Changing a minibinder against methylated-DNA–[protein]-cysteine S-methyltransferase

An arginine at the start of a helix, with small alanines further along the same helix, gives this site its character. The target is methylated-DNA–[protein]-cysteine S-methyltransferase from Actinophytocola sp., a member of a family that repairs alkylated DNA. All the structures and outcomes below are computed; none has been measured.

Target sequence: MKVWTFVDSPVGRLVLVGVERPGGVVVLDSVSVGGVAPGGARHEPGALREVAEELRGYFAGEVREFGVEHTERGTEFQRRVWAEVERIPYGTSVTYGQLAERVGAPRDRVRAVAAAVGANPLLVVRPCHRVLGAGGSLTGYAGGVPAKRFLLVHEGVLQAELV

Starting binder, 86 residues: HDLDFDDFDLEDLTDEEFDIFMEGYHELLRRVRNRLQRGGIDDDEWDRIFNQFVQNFAQSFAQALPRYRGNLEALYRLFRRFARRQ

Structure prediction before any mutation:
Amino acid sequence: MKVWTFVDSPVGRLVLVGVERPGGVVVLDSVSVGGVAPGGARHEPGALREVAEELRGYFAGEVREFGVEHTERGTEFQRRVWAEVERIPYGTSVTYGQLAERVGAPRDRVRAVAAAVGANPLLVVRPCHRVLGAGGSLTGYAGGVPAKRFLLVHEGVLQAELV
Amino acid sequence: HDLDFDDFDLEDLTDEEFDIFMEGYHELLRRVRNRLQRGGIDDDEWDRIFNQFVQNFAQSFAQALPRYRGNLEALYRLFRRFARRQ
Repeated sequence: MKVWTFVDSPVGRLVLVGVERPGGVVVLDSVSVGGVAPGGARHEPGALREVAEELRGYFAGEVREFGVEHTERGTEFQRRVWAEVERIPYGTSVTYGQLAERVGAPRDRVRAVAAAVGANPLLVVRPCHRVLGAGGSLTGYAGGVPAKRFLLVHEGVLQAELV
Repeated sequence: HDLDFDDFDLEDLTDEEFDIFMEGYHELLRRVRNRLQRGGIDDDEWDRIFNQFVQNFAQSFAQALPRYRGNLEALYRLFRRFARRQ
């Protein structure tokens, strides 16, 4: 059974989807920026309270790491990439090539790494916004480039636009 | 298992061409995800349909690239339009 709620944020409404487990425990399944309510899921405003509080704390500048459990989506390759994305510290960034090296992927597999980064279902919580193109280009983000830029400025990776 | 593109190697792109590809790719992902999520598509069917959209995008990019390699602005506009139509 899936449930959903949302958190308003400076980058837009974050739609949180969770999977309800035996005993009433809800495990985080996805976070989308500007996402839509999932078809067939129950709206549960109190669901995922701990994640919602961490997200609010993150945007308030009080939380730099997320500690909540989440479902294990994706292929084995995607999960290896996402694990390395999770290791990118707050306030830093890596290139897709550097990420591929950390994953242990051959150099001719950087495109597969980039595609796996883009398939991340846990926006903000898993920091795929910290992965940049060569030369620092943003190259896109599942939540939109403006959201990625905001997150990077928020974390101190980028400076705000010149006055 | 991976998002491999049989007839297309991203490593053959210039840095600028790769940036254009990735911008279109992310817009495609955002639009298709919203569409499939709103429809309540189950996870197995979702993956199949999603991968089909991704493969079509990559194939279209590979087919367009020889014509537009000297005109990055046209290539950019083409693939923003492609992604927005999904």

That arginine is Arg111 of the target. Around it lie Phe77, Arg109, Ala112 and Ala115. Elsewhere on the site are two more basic residues, Lys2 and Arg73, and a loop running through Val36, Ala37, Pro38 and Gly39. The starting binder meets the Arg111 region with its first loop and the beginning of its helix 1. The far end of helix 1 lies along the Val36 loop, and helix 2 passes near Lys2 and Arg73. The starting design is the first incumbent.

Step 1. The change is isoleucine in place of Leu3, in the binder's first loop, where the leucine rests against target Ala115. Predicted binding is essentially unchanged, and the incumbent stays. Ile3 makes only light contact with Phe77, Arg109 and Ala112 of the target. The two side chains are equally large and equally nonpolar, which probably explains why the exchange matters so little.

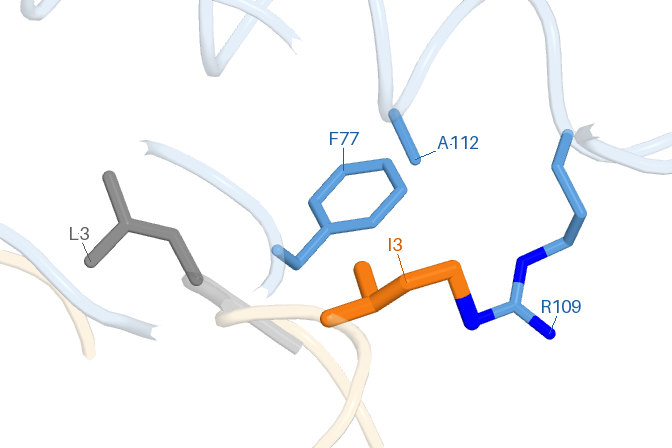
Close-up of isoleucine in place of Leu3, with the old side chain in gray, the new one in orange, and target residues Phe77, Arg109 and Ala112 in blue. In every panel, a dashed line is a polar contact in that particular model; some don't hold up in repeat predictions, and the text doesn't count them.

Step 2. The change is glutamine in place of Asn51, on helix 2, where the asparagine has no lasting contact with the target. The variant is predicted to bind better and becomes the incumbent. Gln51 now lightly touches target Gln78. Elsewhere, binder Trp46 comes to rest on target Arg73 and binder Asp47 forms a salt bridge with it, while binder Asp2 gives up Phe77 and its salt bridge with Arg109. Glutamine keeps the amide but is longer, so extra reach may help, though the new contact is slight.

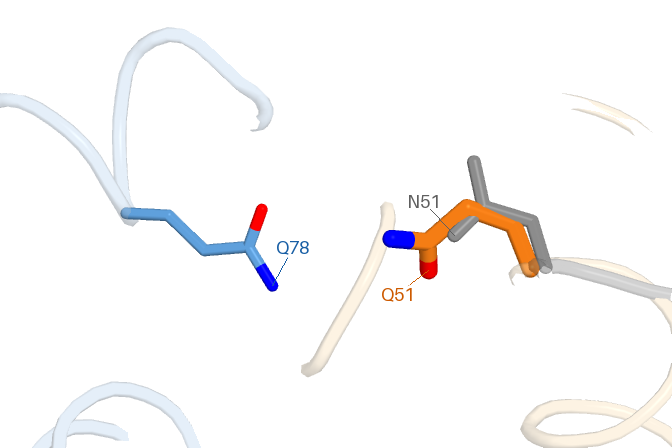
Close-up of glutamine in place of Asn51, with target residue Gln78.

Step 3. The change is glycine in place of Gln37, near the end of helix 1. The glutamine side chain hydrogen-bonds to the backbone of target Val36 and lies against Val36 and Pro38; the residue also shares a backbone-to-backbone hydrogen bond with Gly39. The variant comes out behind in the prediction, and the incumbent stays. Its modelled placement is too uncertain for new contacts to be read. Glycine has no side chain to replace what the glutamine offers, which is a likely part of the reason.

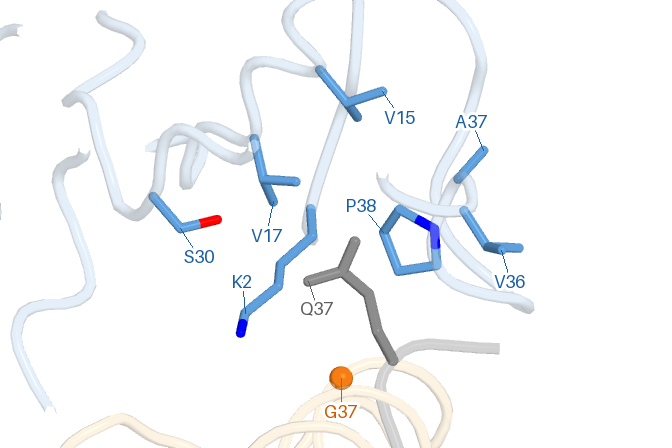
Close-up of glycine in place of Gln37, with target residues Lys2, Val15, Val17, Ser30, Val36, Ala37 and Pro38.

Step 4. The change is tryptophan in place of Thr14, in the loop just before helix 1, where the threonine lightly touches target Arg111. This one scores below the incumbent, which is kept. The model does not settle on a trustworthy arrangement, so the tryptophan's contacts remain unknown. Its side chain is far bulkier than threonine's, and crowding is a plausible cause.

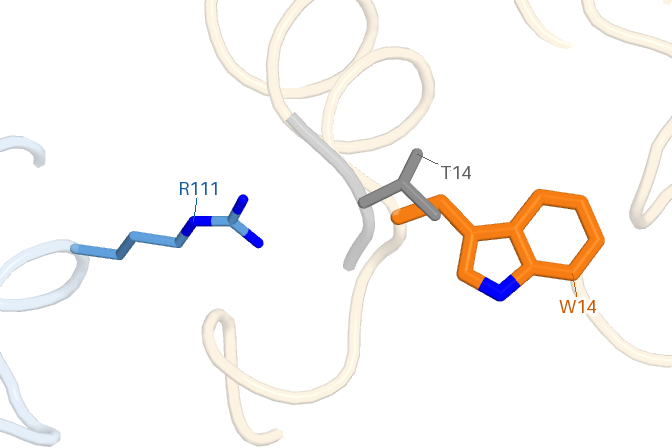
Close-up of tryptophan in place of Thr14, with target residue Arg111.

Step 5. The change is asparagine in place of Leu13, the neighboring loop residue, whose backbone hydrogen-bonds to target Arg111. Predicted binding is reduced by a large margin, and the incumbent stays. Again no dependable set of new contacts emerges. The listed contact belongs to the backbone, which asparagine also has, so it does not explain the size of the loss. What does change is the side chain, from nonpolar to polar.

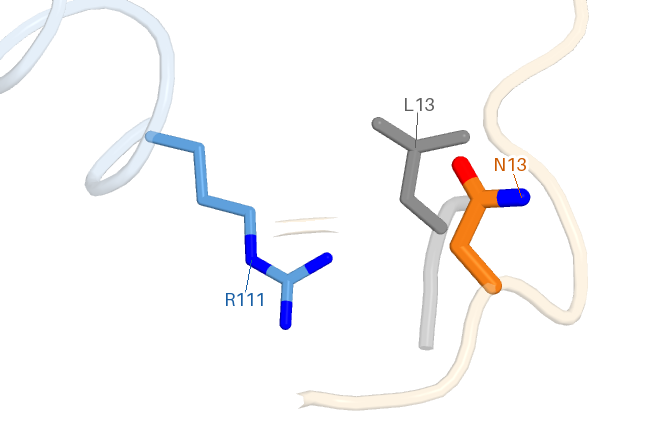
Close-up of asparagine in place of Leu13, with target residue Arg111.

Step 6. Two changes come together: glycine in place of Asp2 and aspartate in place of Glu11, both in the first loop. In the incumbent, Asp2 hydrogen-bonds to target Thr75 and rests against it. Glu11 touches Asp108, Arg109 and Arg111, and its side chain hydrogen-bonds to the backbones of Val110 and Arg111. The pair is predicted to weaken binding and is not carried forward. Gly2 keeps a faint touch on Thr75, and Asp11 keeps only Asp108. Aspartate has glutamate's charge on a shorter side chain, so lost reach may contribute, but the two changes cannot be separated.

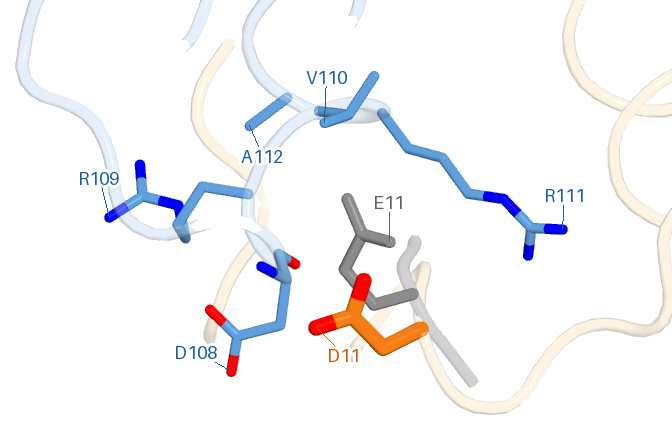
Close-up of aspartate in place of Glu11, with target residues Asp108, Arg109, Val110, Arg111 and Ala112.

Step 7. The change is glutamate in place of Arg33, on helix 1, where the arginine side chain hydrogen-bonds to the backbone of target Ala119. The prediction shows no real difference, and the incumbent stays. Glu33 forms a salt bridge with target Arg73, and binder His26 gains Gly118. In exchange, Gln37 loses its hydrogen bond to Val36, Arg38 loses a backbone-to-backbone one with Gly39, and Asp47 loses its salt bridge with Arg73. Gains and losses may roughly cancel.

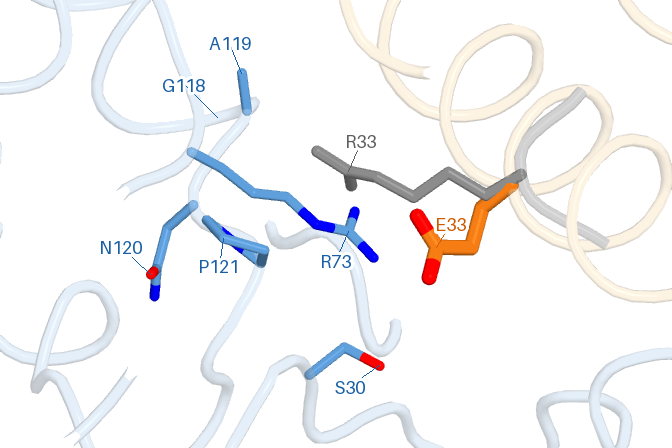
Close-up of glutamate in place of Arg33, with target residues Ser30, Arg73, Gly118, Ala119, Asn120 and Pro121.

Step 8. Two changes again fall on the first loop: asparagine in place of Asp2 and asparagine in place of Glu11. The old residues touch what they touched in step 6, Thr75 for Asp2 and the stretch from Asp108 to Arg111 for Glu11. Together the changes come out behind in the prediction, leaving the incumbent in place. Asn2 still rests on Thr75, while Asn11 contacts Asp108 and hydrogen-bonds to its backbone. Binder Met22 gains Ala114, and Trp46 leaves Arg73. Both changes remove a negative charge close to target arginines, a probable cost, although neither is tested alone.

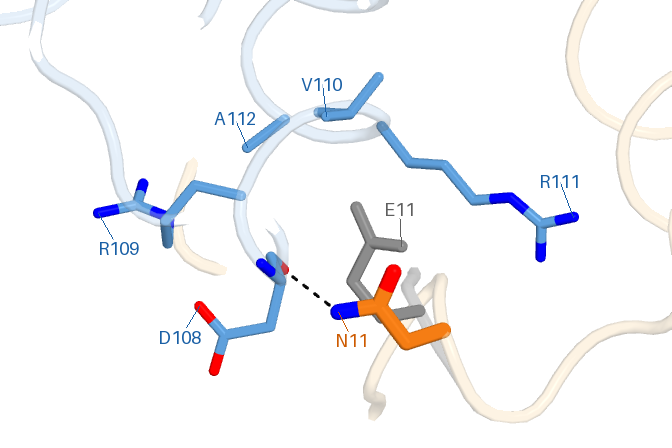
Close-up of asparagine in place of Glu11, with target residues Asp108, Arg109, Val110, Arg111 and Ala112.

Step 9. The change is glutamine in place of Phe18, on the first turns of helix 1, where the phenylalanine lies against target Arg111. The variant scores far below the incumbent, which stays. No reliable new contacts can be described. Glutamine lacks the aromatic ring and is polar, so the loss of a broad nonpolar surface beside Arg111 is the likely reason.

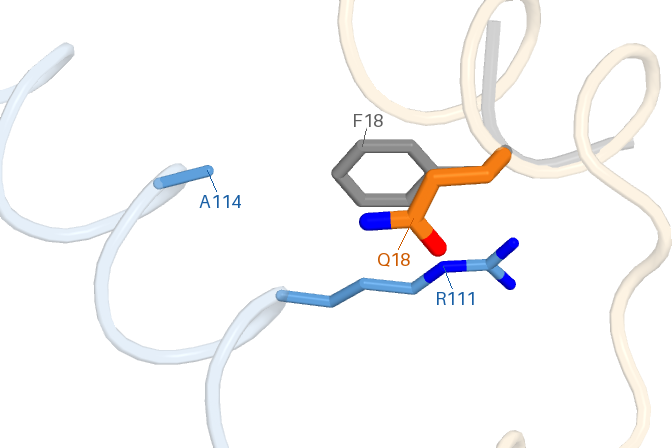
Close-up of glutamine in place of Phe18, with target residues Arg111 and Ala114.

Step 10. The change is histidine in place of Arg33, which in the incumbent hydrogen-bonds to the backbone of Ala119. Predicted binding barely moves, and the incumbent stays. His33 has no lasting contact with the target, and the salt bridge between binder Asp47 and target Arg73 disappears as well. Read with step 7, this suggests that Arg33's hydrogen bond contributes little to the prediction.

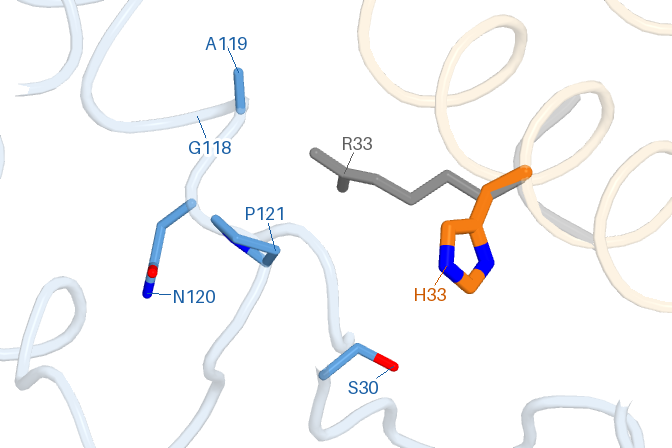
Close-up of histidine in place of Arg33, with target residues Ser30, Gly118, Ala119, Asn120 and Pro121.

Step 11. The change is glutamate in place of Trp46, on helix 2, where the tryptophan rests on target Arg73. The variant comes out ahead in the prediction and becomes the incumbent. Glu46 forms salt bridges with both Lys2 and Arg73. Binder Phe5 and Met22 each gain Ala115, while Asp43 loses its salt bridge with Lys2 and Asp47 its own with Arg73; Arg33 now sits near Arg73, like charge facing like. A negative side chain between two positive ones is a reasonable explanation for the gain.

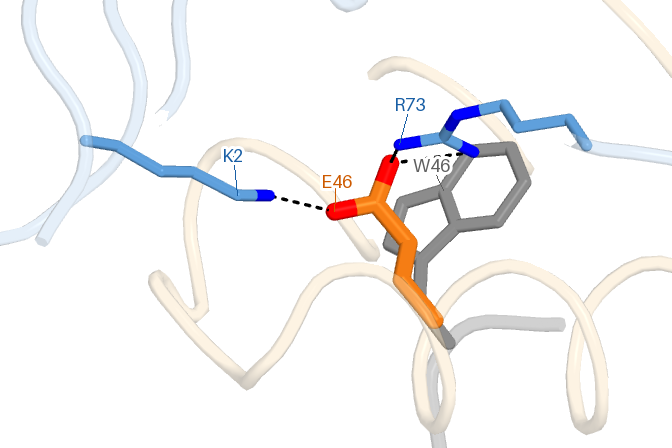
Close-up of glutamate in place of Trp46, with target residues Lys2 and Arg73.

Step 12. Two changes meet near the end of helix 1: leucine in place of Asn34 and phenylalanine in place of Gln37. Asn34 rests against target Val36. Gln37 lies on Pro38, hydrogen-bonds through its side chain to the backbone of Val36, and shares a backbone-to-backbone bond with Gly39. The pair is predicted to bind much worse, and the incumbent stays. Leu34 only grazes Val36, while Phe37 lies on Lys2, Val17 and Pro38 without the former hydrogen bonds. Arg38 gains Gly39, Asp43 gains a salt bridge with Arg73, Glu46 comes near the like-charged Asp29, and Phe5 leaves Ala115. Lost polar contacts may matter, but the shares of the two changes are unknown.

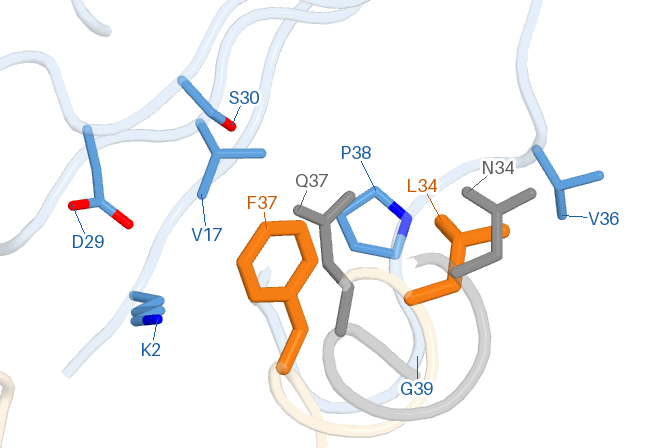
Close-up of phenylalanine in place of Gln37 and leucine in place of Asn34, with target residues Lys2, Val17, Asp29, Ser30, Val36, Pro38 and Gly39.

Step 13. The change is asparagine in place of Asp47, on helix 2, where the aspartate rests on target Arg73 and its side chain hydrogen-bonds to the backbone of Gly74. The variant is predicted to bind worse, so the incumbent stays. Asn47 keeps both contacts; elsewhere, Phe5 leaves Ala115 and Arg33 is no longer close to Arg73. With the direct contacts preserved, the missing negative charge beside Arg73 is the likeliest difference.

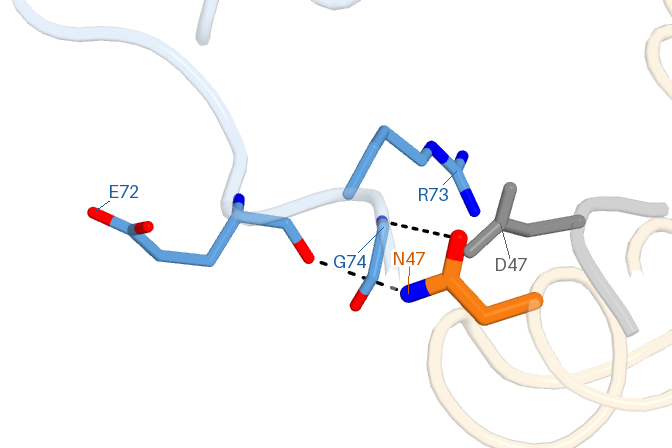
Close-up of asparagine in place of Asp47, with target residues Glu72, Arg73 and Gly74.

Step 14. Two changes arrive together: serine in place of Thr14, which lightly touches Arg111, and valine in place of Leu29, which lies against target Ala119 from helix 1. The pair is predicted to strengthen binding and becomes the incumbent. Ser14 keeps the light touch on Arg111, and Val29 has a light one on Gly118. Binder Phe50 now rests on Ala119, while Glu46 comes near the like-charged Asp29. Both new side chains are smaller, and the shorter valine may make room for Phe50, but neither change can claim the gain.

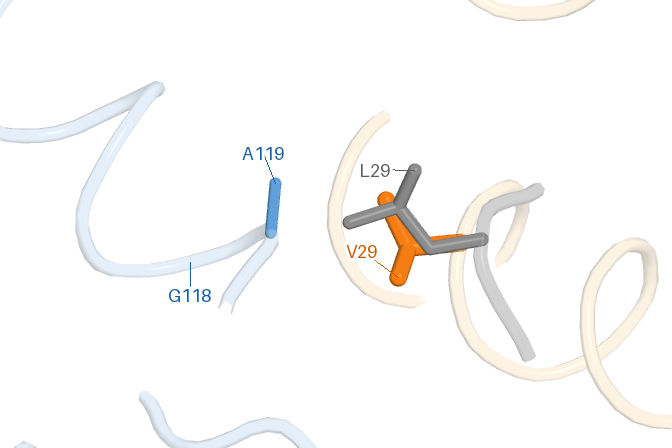
Close-up of valine in place of Leu29, with target residues Gly118 and Ala119.

Step 15. Two changes are made: leucine in place of Gln37 and serine in place of Asp42, in the loop between the helices. Gln37 now hydrogen-bonds to target Ser30 as well as to the backbone of Val36, rests on Val36 and Pro38, and keeps its backbone link to Gly39. Asp42 lightly touches Lys2. The pair scores below the incumbent, which stays. Leu37 lies on Val17 and Pro38, and Ser42 has no lasting contact. Tyr25 gains Gly118 and His26 gains Tyr141, but Arg38 loses Val36 and Gly39, and Ile41 loses its backbone hydrogen bond to Lys2. Fewer polar contacts and one less negative charge near Lys2 are both possible causes.

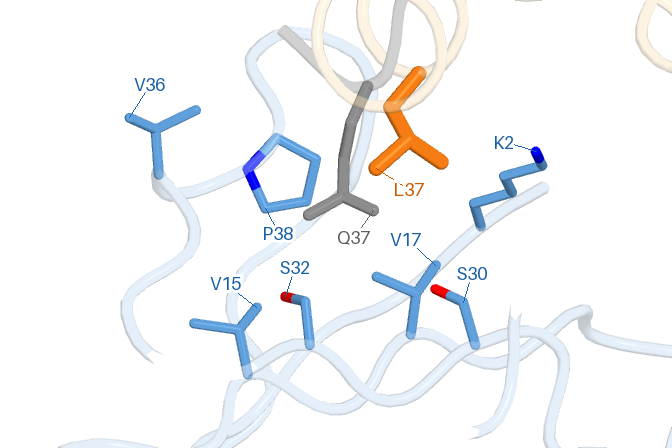
Close-up of leucine in place of Gln37, with target residues Lys2, Val15, Val17, Ser30, Ser32, Val36 and Pro38.

Step 16. The change is threonine in place of Asp4, in the first loop, where the aspartate rests against target Phe77. Predicted binding is sharply reduced, and the incumbent stays. Thr4 has no lasting contact with the target. The change removes a negative charge from a region containing Arg109, but one lost contact hardly accounts for so large a drop.

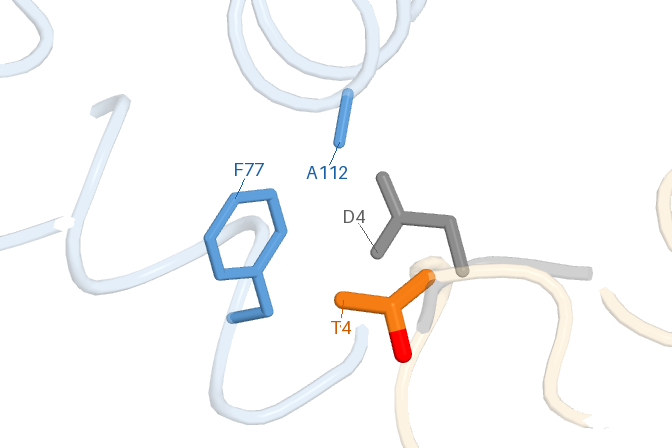
Close-up of threonine in place of Asp4, with target residues Phe77 and Ala112.

Step 17. The change is leucine in place of Gln37, this time alone, against the same glutamine contacts as in step 15. Its predicted binding is about level with the incumbent's, which stays. Leu37 rests on Pro38 and keeps the backbone link to Gly39, and Tyr25 gains Gly118. The surviving nonpolar contact may offset the lost side-chain hydrogen bonds. Set beside step 15, this points to serine at position 42 as a source of that earlier deficit, at least in combination with Leu37.

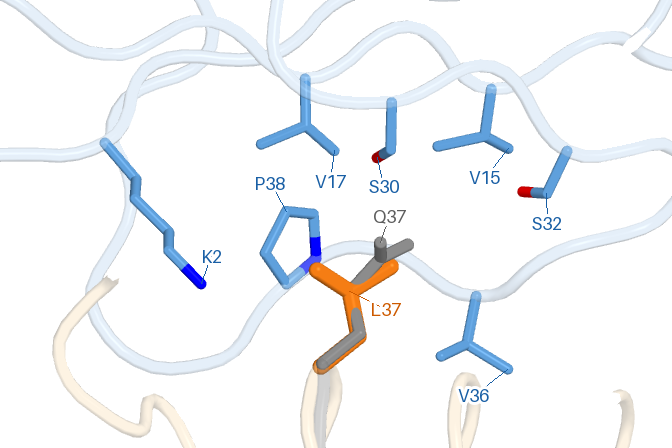
Close-up of leucine in place of Gln37, with target residues Lys2, Val15, Val17, Ser30, Ser32, Val36 and Pro38.

The best design overall is the incumbent from step 14. It carries Ser14, Val29, Glu46 and Gln51, and it is predicted to bind far better than the starting design.

Final binder: HDLDFDDFDLEDLSDEEFDIFMEGYHELVRRVRNRLQRGGIDDDEEDRIFQQFVQNFAQSFAQALPRYRGNLEALYRLFRRFARRQ

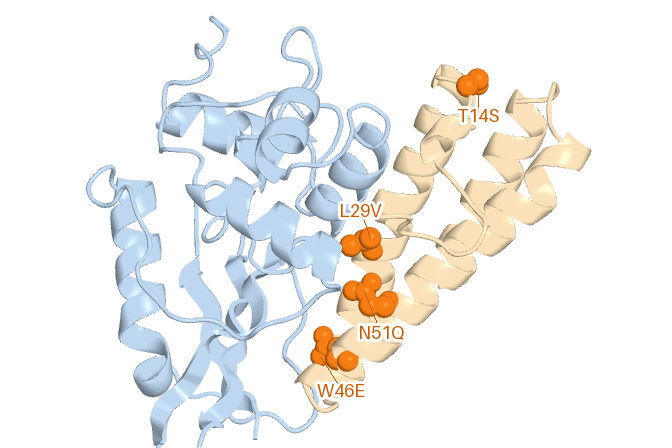
The whole final complex, with the target in pale blue, the binder in pale orange, and the side chains that differ from the start shown as orange spheres.

What this target wants from a binder, as far as the predictions go, is a nonpolar and acidic surface around Arg111 and negative charge facing Lys2 and Arg73. Near Arg111, they favor an aromatic Phe18 and a nonpolar Leu13, and each suffers badly when made polar. Asp4 is also strongly favored over threonine, for reasons the contacts only partly show. Keeping Glu11 and Asp2 looks sensible, though they were only ever changed together. Position 14 seems to call for a small side chain: tryptophan fares worse, while serine appears only alongside Val29 in a better design.

On helix 2, glutamate at 46 is favored over tryptophan, aspartate at 47 over asparagine, and glutamine at 51 over asparagine. Asp42 is probably worth keeping near Lys2. By the Val36 loop, position 37 accepts glutamine or leucine about equally, but glycine is disfavored, as is phenylalanine when paired with Leu34. Positions 3 and 33 are forgiving of the changes tried. The main things to avoid are erasing negative charge near the target's basic residues, putting polar side chains at 13 or 18, and forcing bulk into position 14.